Interviewer: The target is a DUF2726 domain-containing protein from a Campylobacterales bacterium, possibly just one domain of it. What is the site like?

Designer: It is a largely hydrophobic surface of helices and neighboring strands, bordered by lysines. Every structure and outcome here is a computer prediction of binding, not a measurement.

Interviewer: The target sequence is: MVFFKKIKSKFSNIKAHLKKNSELSSTFDNFLNIQENSDTYRNFVAQEYQKQNYTVWEYSKDRDFSKENKLSLILKKNHIIILVQCRNDNNNIGLDNLYDFKVEAEEFLQQNKIFENYIVKLRYTMSSLLLEESTYEYIKNNPSEIDYEIIKIKK

The starting minibinder, 81 residues long, is: MTGEQQVKYQYSDLALDDAQRVLDEYERRGLDAAGAREAVELARDFIDLAEEVAGGENFPDIDRRVRALRARIAEIERRAS

What does the binder mutant E25->D + E52->T do?

Designer: E25 rests on target F3 and F4, and E52 forms a salt bridge with target K15. The mutant comes out far behind in the prediction. It has no reliable pose, so blaming shorter reach or the lost charge is guesswork.

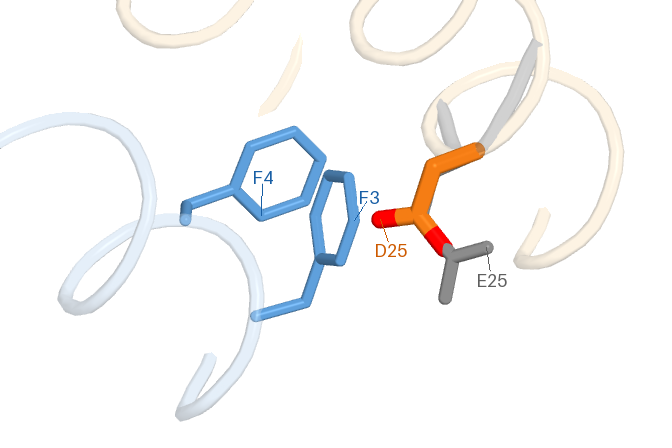
E25->D overlaid on the earlier pose near target F3 and F4, with the old side chain gray, the new orange and target residues blue. Each close-up shows one of several predicted models, with close polar atoms joined by dashes; the text counts only contacts that most of the models share.

Interviewer: And Q6->E + Y11->H + E25->D + F46->W?

Designer: Besides E25's contacts, Q6 touches target N33, Y11 target F28 and I114, and F46 target I7 and F11. The modelled interface deteriorates sharply. No convincing placement emerges, perhaps because two aromatic contacts change together.

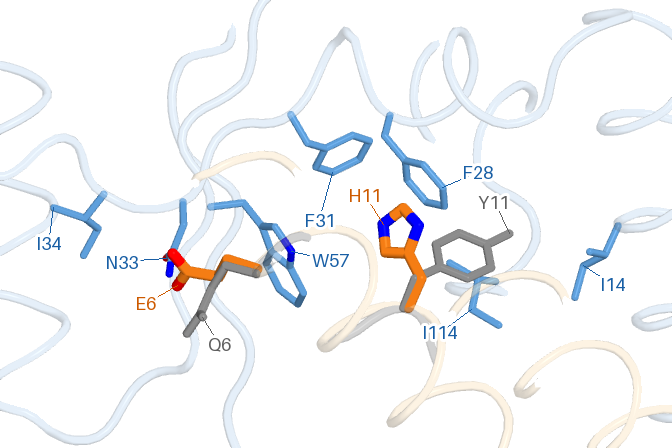
Y11->H and Q6->E overlaid on the earlier pose, near target F28, N33 and I114.

Interviewer: What about E4->R + V7->Y + Q10->M + D45->N?

Designer: E4 grazes target S25, V7 touches target F28 and F31, Q10 hydrogen-bonds to target W57, and D45 meets target F11. This mutant is superior by the score and becomes the reference, the design that mutants are built on and compared with.

R4 reaches target F28. Y7 spreads over target L24, T27, F28 and F31, hydrogen-bonding to T27 and N112. M10 lies among target F31, W57 and F115, while N45 keeps its partner. Fuller coverage of hydrophobic surface probably helps, though no single mutation can be credited.

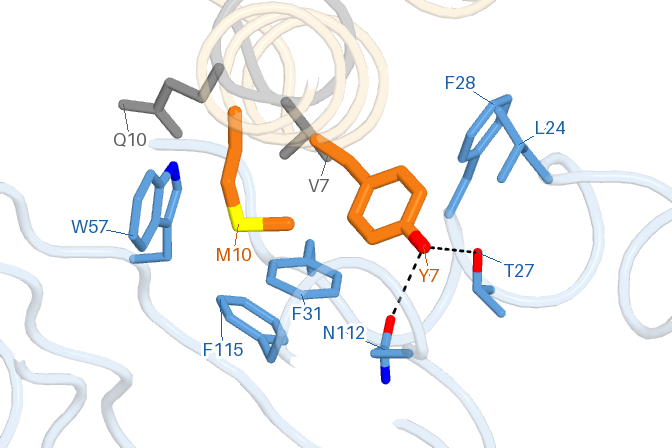
V7->Y and Q10->M with target F28, F31, W57 and N112.

Interviewer: From there, N45->D + L49->A?

Designer: Both sit on helix 2 against target F11, and L49 also touches target I14. The pair is expected to reduce affinity. D45 still meets target F11, but A49 hardly reaches it, suggesting that alanine leaves a gap.

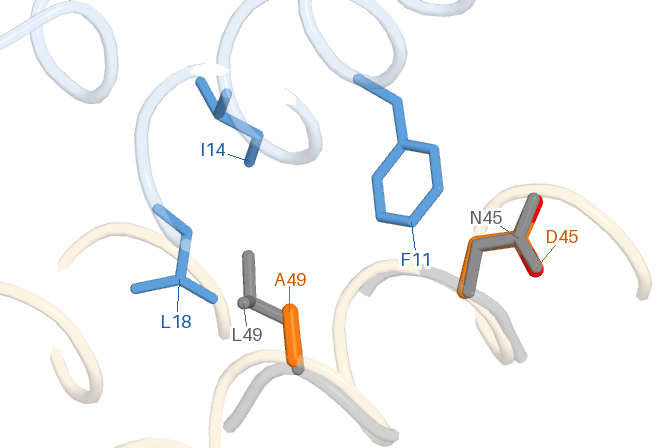
L49->A and N45->D with target F11, I14 and L18.

Interviewer: How about D18->N + N45->D?

Designer: D18 touches target I7 and pairs with target K10, while N45 meets target F11. The mutant is far inferior by the score. D45 keeps its contact, but neutral N18 hydrogen-bonds to target N117 instead. Losing the salt bridge is a plausible cause.

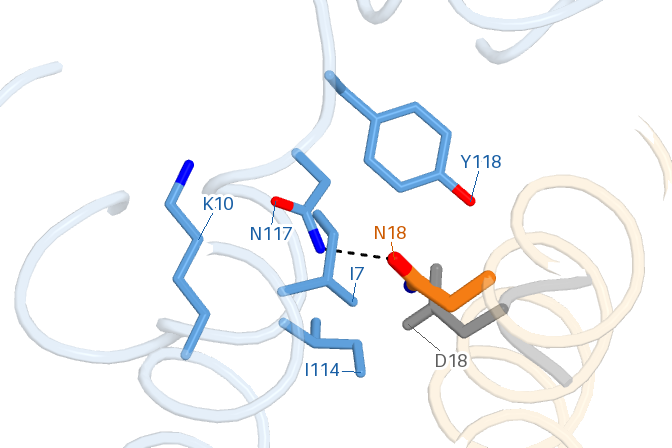
D18->N with target I7, K10 and N117.

Interviewer: And K8->Y + Y11->F + N45->I + L49->V?

Designer: Binder K8 leans on target F28, Y11 on target L24 and I114, and the other two on target F11. These mutations are predicted to destabilize the complex. Y8 and I45 keep their partners, and binder F11 meets target I14, L18 and I114. However, V49 loses target I14 and Y7 its hydrogen bond to target N112, which may outweigh new polar contacts elsewhere.

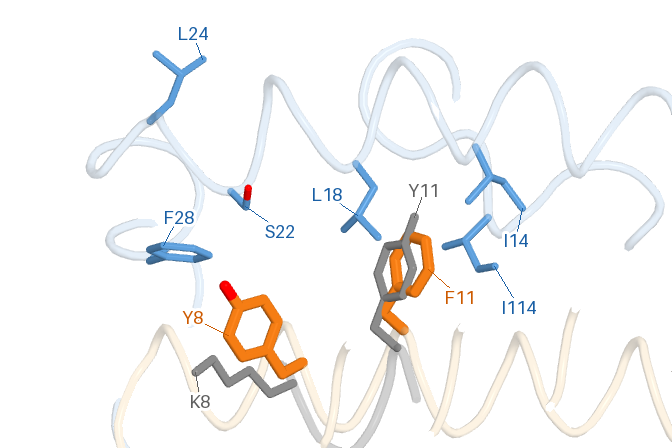
Y11->F and K8->Y with target L18, F28 and I114.

Interviewer: What happens with M10->Q + V22->L + Y26->F + E38->D?

Designer: M10 contacts target F31, W57 and F115, V22 meets target I7, and the others skim target F4. The mutant falls far behind in the prediction, with no dependable pose. Returning a polar amide to that aromatic cluster may contribute.

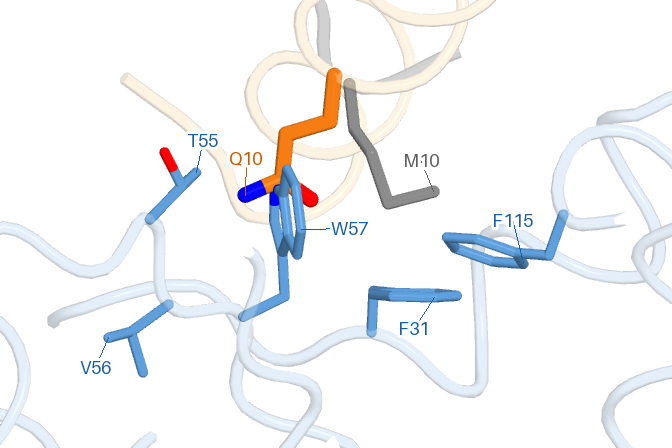
M10->Q overlaid on the earlier pose, near target F31, W57 and F115.

Interviewer: And Y11->N + N45->Y?

Designer: Y11 lies against target L24 and I114, and N45 against target F11. The modelled interface deteriorates greatly, leaving the placement uncertain. Asparagine probably cannot replace the ring's packing, and tyrosine might crowd position 45.

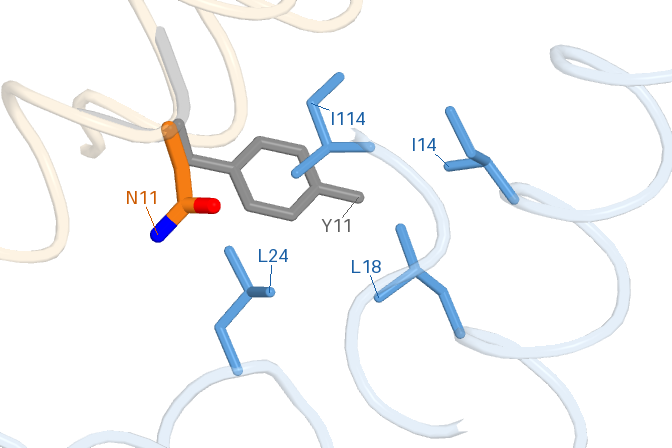
Y11->N overlaid on the earlier pose, near target L24 and I114.

Interviewer: What of L14->F + L42->R?

Designer: L14 nestles among target K76, I114, F115 and Y118, and L42 touches target F4 and K8. The pair is expected to reduce affinity greatly. No trustworthy pose results; the ring may be too bulky, or target K8 may repel the arginine.

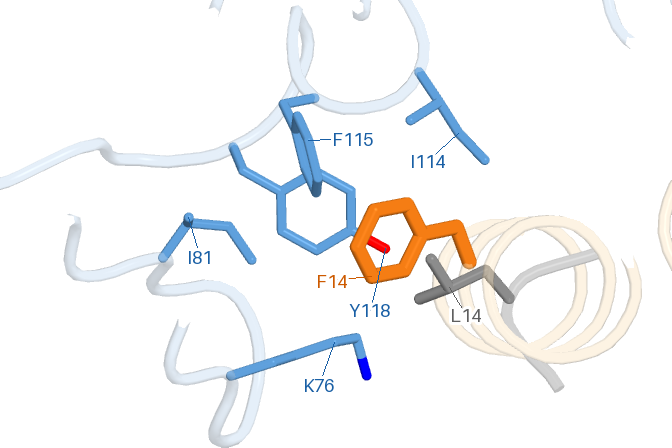
L14->F with target K76, I114, F115 and Y118.

Interviewer: How does F46->L + L49->M fare?

Designer: F46 covers target I7 and F11, and L49 target F11 and I14. By the score, it is inferior. M49 adds target L18, but L46 loses target I7, so the ring's breadth may matter.

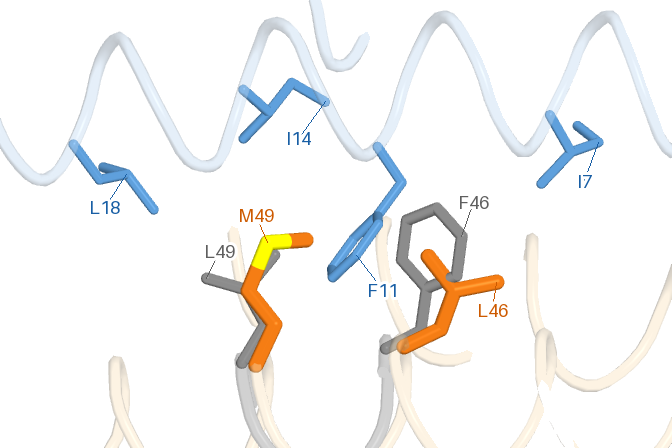
L49->M and F46->L with target I7, F11, I14 and L18.

Interviewer: And Y9->D + A54->V?

Designer: Neither original residue has a steady target contact. The modelled interface improves, making this the reference. D9 hydrogen-bonds to target W57, while V54 finds no steady partner. Along helix 1, D13 gains a salt bridge with target K76, D17 hydrogen-bonds to target Y118, and R21 no longer sits near the like-charged target K10. This better polar match is the likely reason, though V54 could act indirectly.

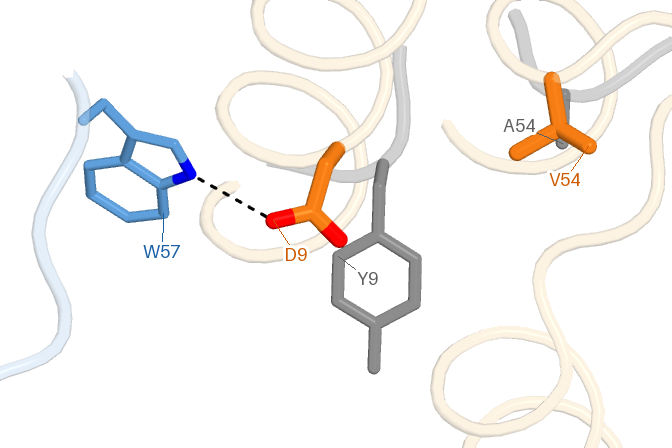
Y9->D and A54->V with target W57.

Interviewer: What about V22->F + F46->V?

Designer: V22 touches target F4 and I7, and F46 target I7 and F11. This mutant comes out behind in the prediction. F22 gains no partners, V46 loses target I7, and E52's salt bridge to target K15 disappears. Again, a smaller residue at 46 seems costly.

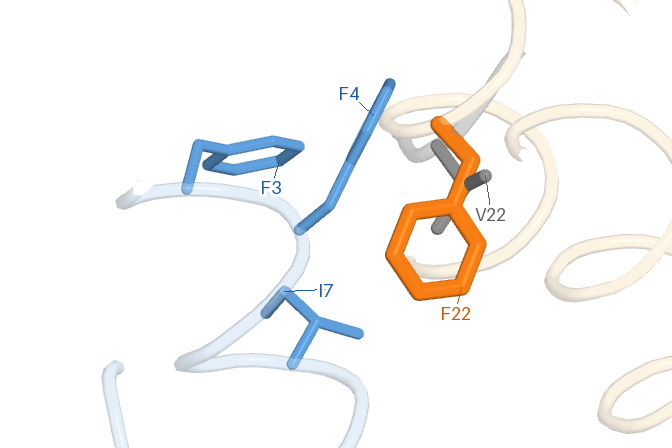
V22->F with target F3, F4 and I7.

Interviewer: And L14->M + E52->Y?

Designer: L14 now contacts target I114, F115 and Y118, while E52 pairs with target K15. Predicted affinity is about unchanged, so the reference stays. Flexible M14 adds target K76 and I81, but Y52 gives up the salt bridge and only brushes target L18. Gains and losses may cancel.

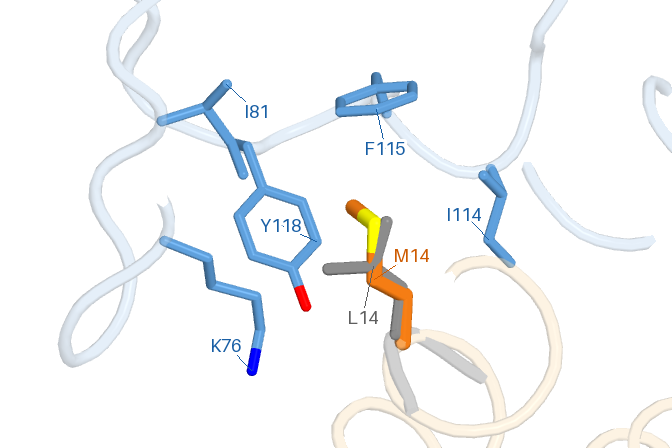
L14->M with target K76, I81, I114, F115 and Y118.

Interviewer: How about K8->R + M10->I + L14->V + D18->N?

Designer: Binder K8 touches target F28, M10 and L14 flank target F115, and D18 pairs with target K10. The set is predicted to destabilize the complex. I10 shifts toward target T55 and I74, and V14 keeps its neighbors, but R8 has no steady contact and D9 loses target W57. N18 hydrogen-bonds to target K10, possibly a poor substitute for charge pairing.

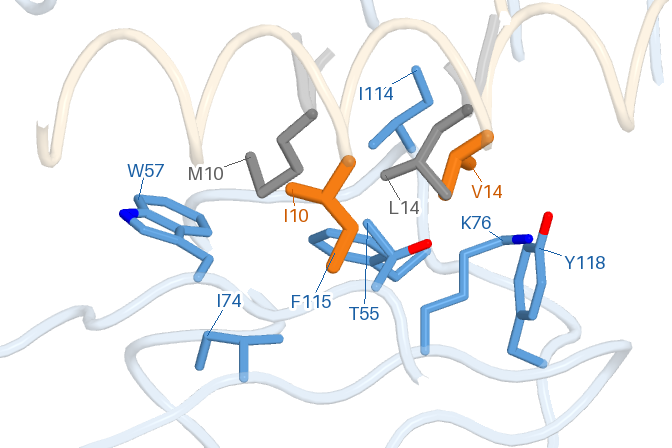
M10->I and L14->V with target W57, I74, K76 and F115.

Interviewer: And G3->I + A74->E?

Designer: G3 only skims target F28, F31, L32 and N33, and A74 on helix 3 has no steady partner. The pair is expected to enhance affinity and becomes the reference. I3 settles against target I34 and E58, while E74 stays out of contact. The added side chain plausibly extends the packing along helix 1.

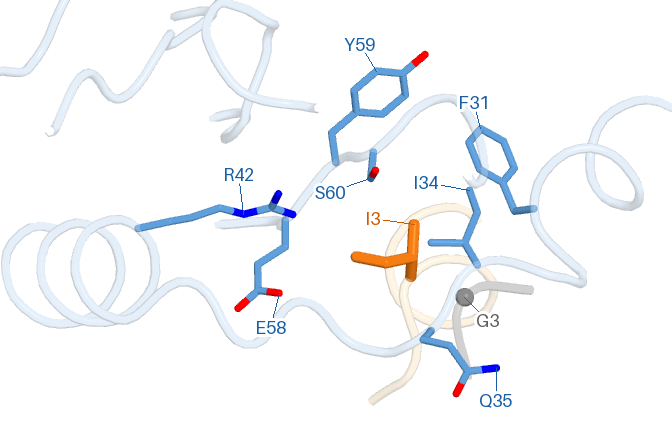
G3->I with target F31, I34 and E58.

Interviewer: What does I3->G + Q20->A do?

Designer: I3 has those two partners, and Q20 has no steady one. The modelled interface deteriorates. G3 makes only glancing contact, and Y7 loses target N112. Since E74 remains, this points to isoleucine's value, although Q20->A could contribute.

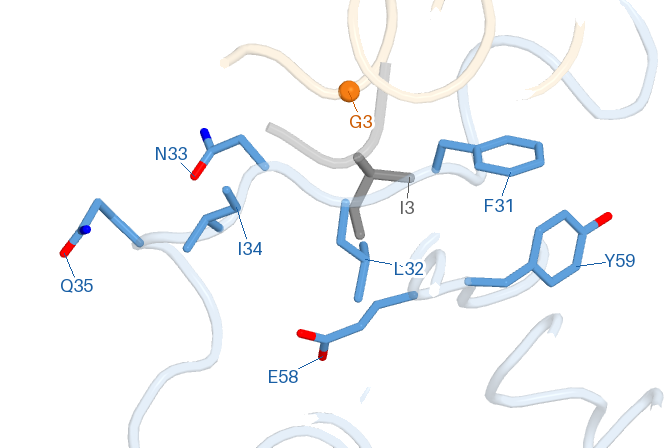
I3->G with target F31, I34 and E58.

Interviewer: Which design is best overall?

Designer: The one carrying G3->I + E4->R + V7->Y + Y9->D + Q10->M + D45->N + A54->V + A74->E. It comes out far ahead of the start in the prediction, with a confidently modelled interface.

Its sequence is: MTIRQQYKDMYSDLALDDAQRVLDEYERRGLDAAGAREAVELARNFIDLAEEVVGGENFPDIDRRVRALRARIEEIERRAS

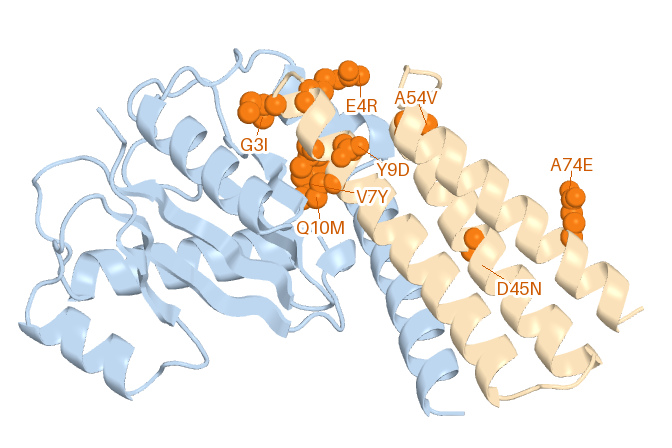
The final complex, with the target pale blue, the binder pale orange and side chains that differ from the start as orange spheres.

Interviewer: So what does this target want from a binder?

Designer: The predictions favor a hydrophobic stripe along helix 1: isoleucine at 3 against target I34, tyrosines at 7 and 11 around target F28, methionine at 10 against target W57 and F115, and leucine or methionine at 14. Beside it, they favor aspartates at 9 for target W57, at 13 and 17 for target K76, and at 18 for target K10. On helix 2, they favor L42, F46 and L49 covering target I7, F11 and I14.

They disfavor mutants that shrink 46 or 49, neutralize 18, put small polar residues at 10 or 11, or combine a ring at 14 with arginine at 42. Because the mutations come in groups, each preference remains an inference.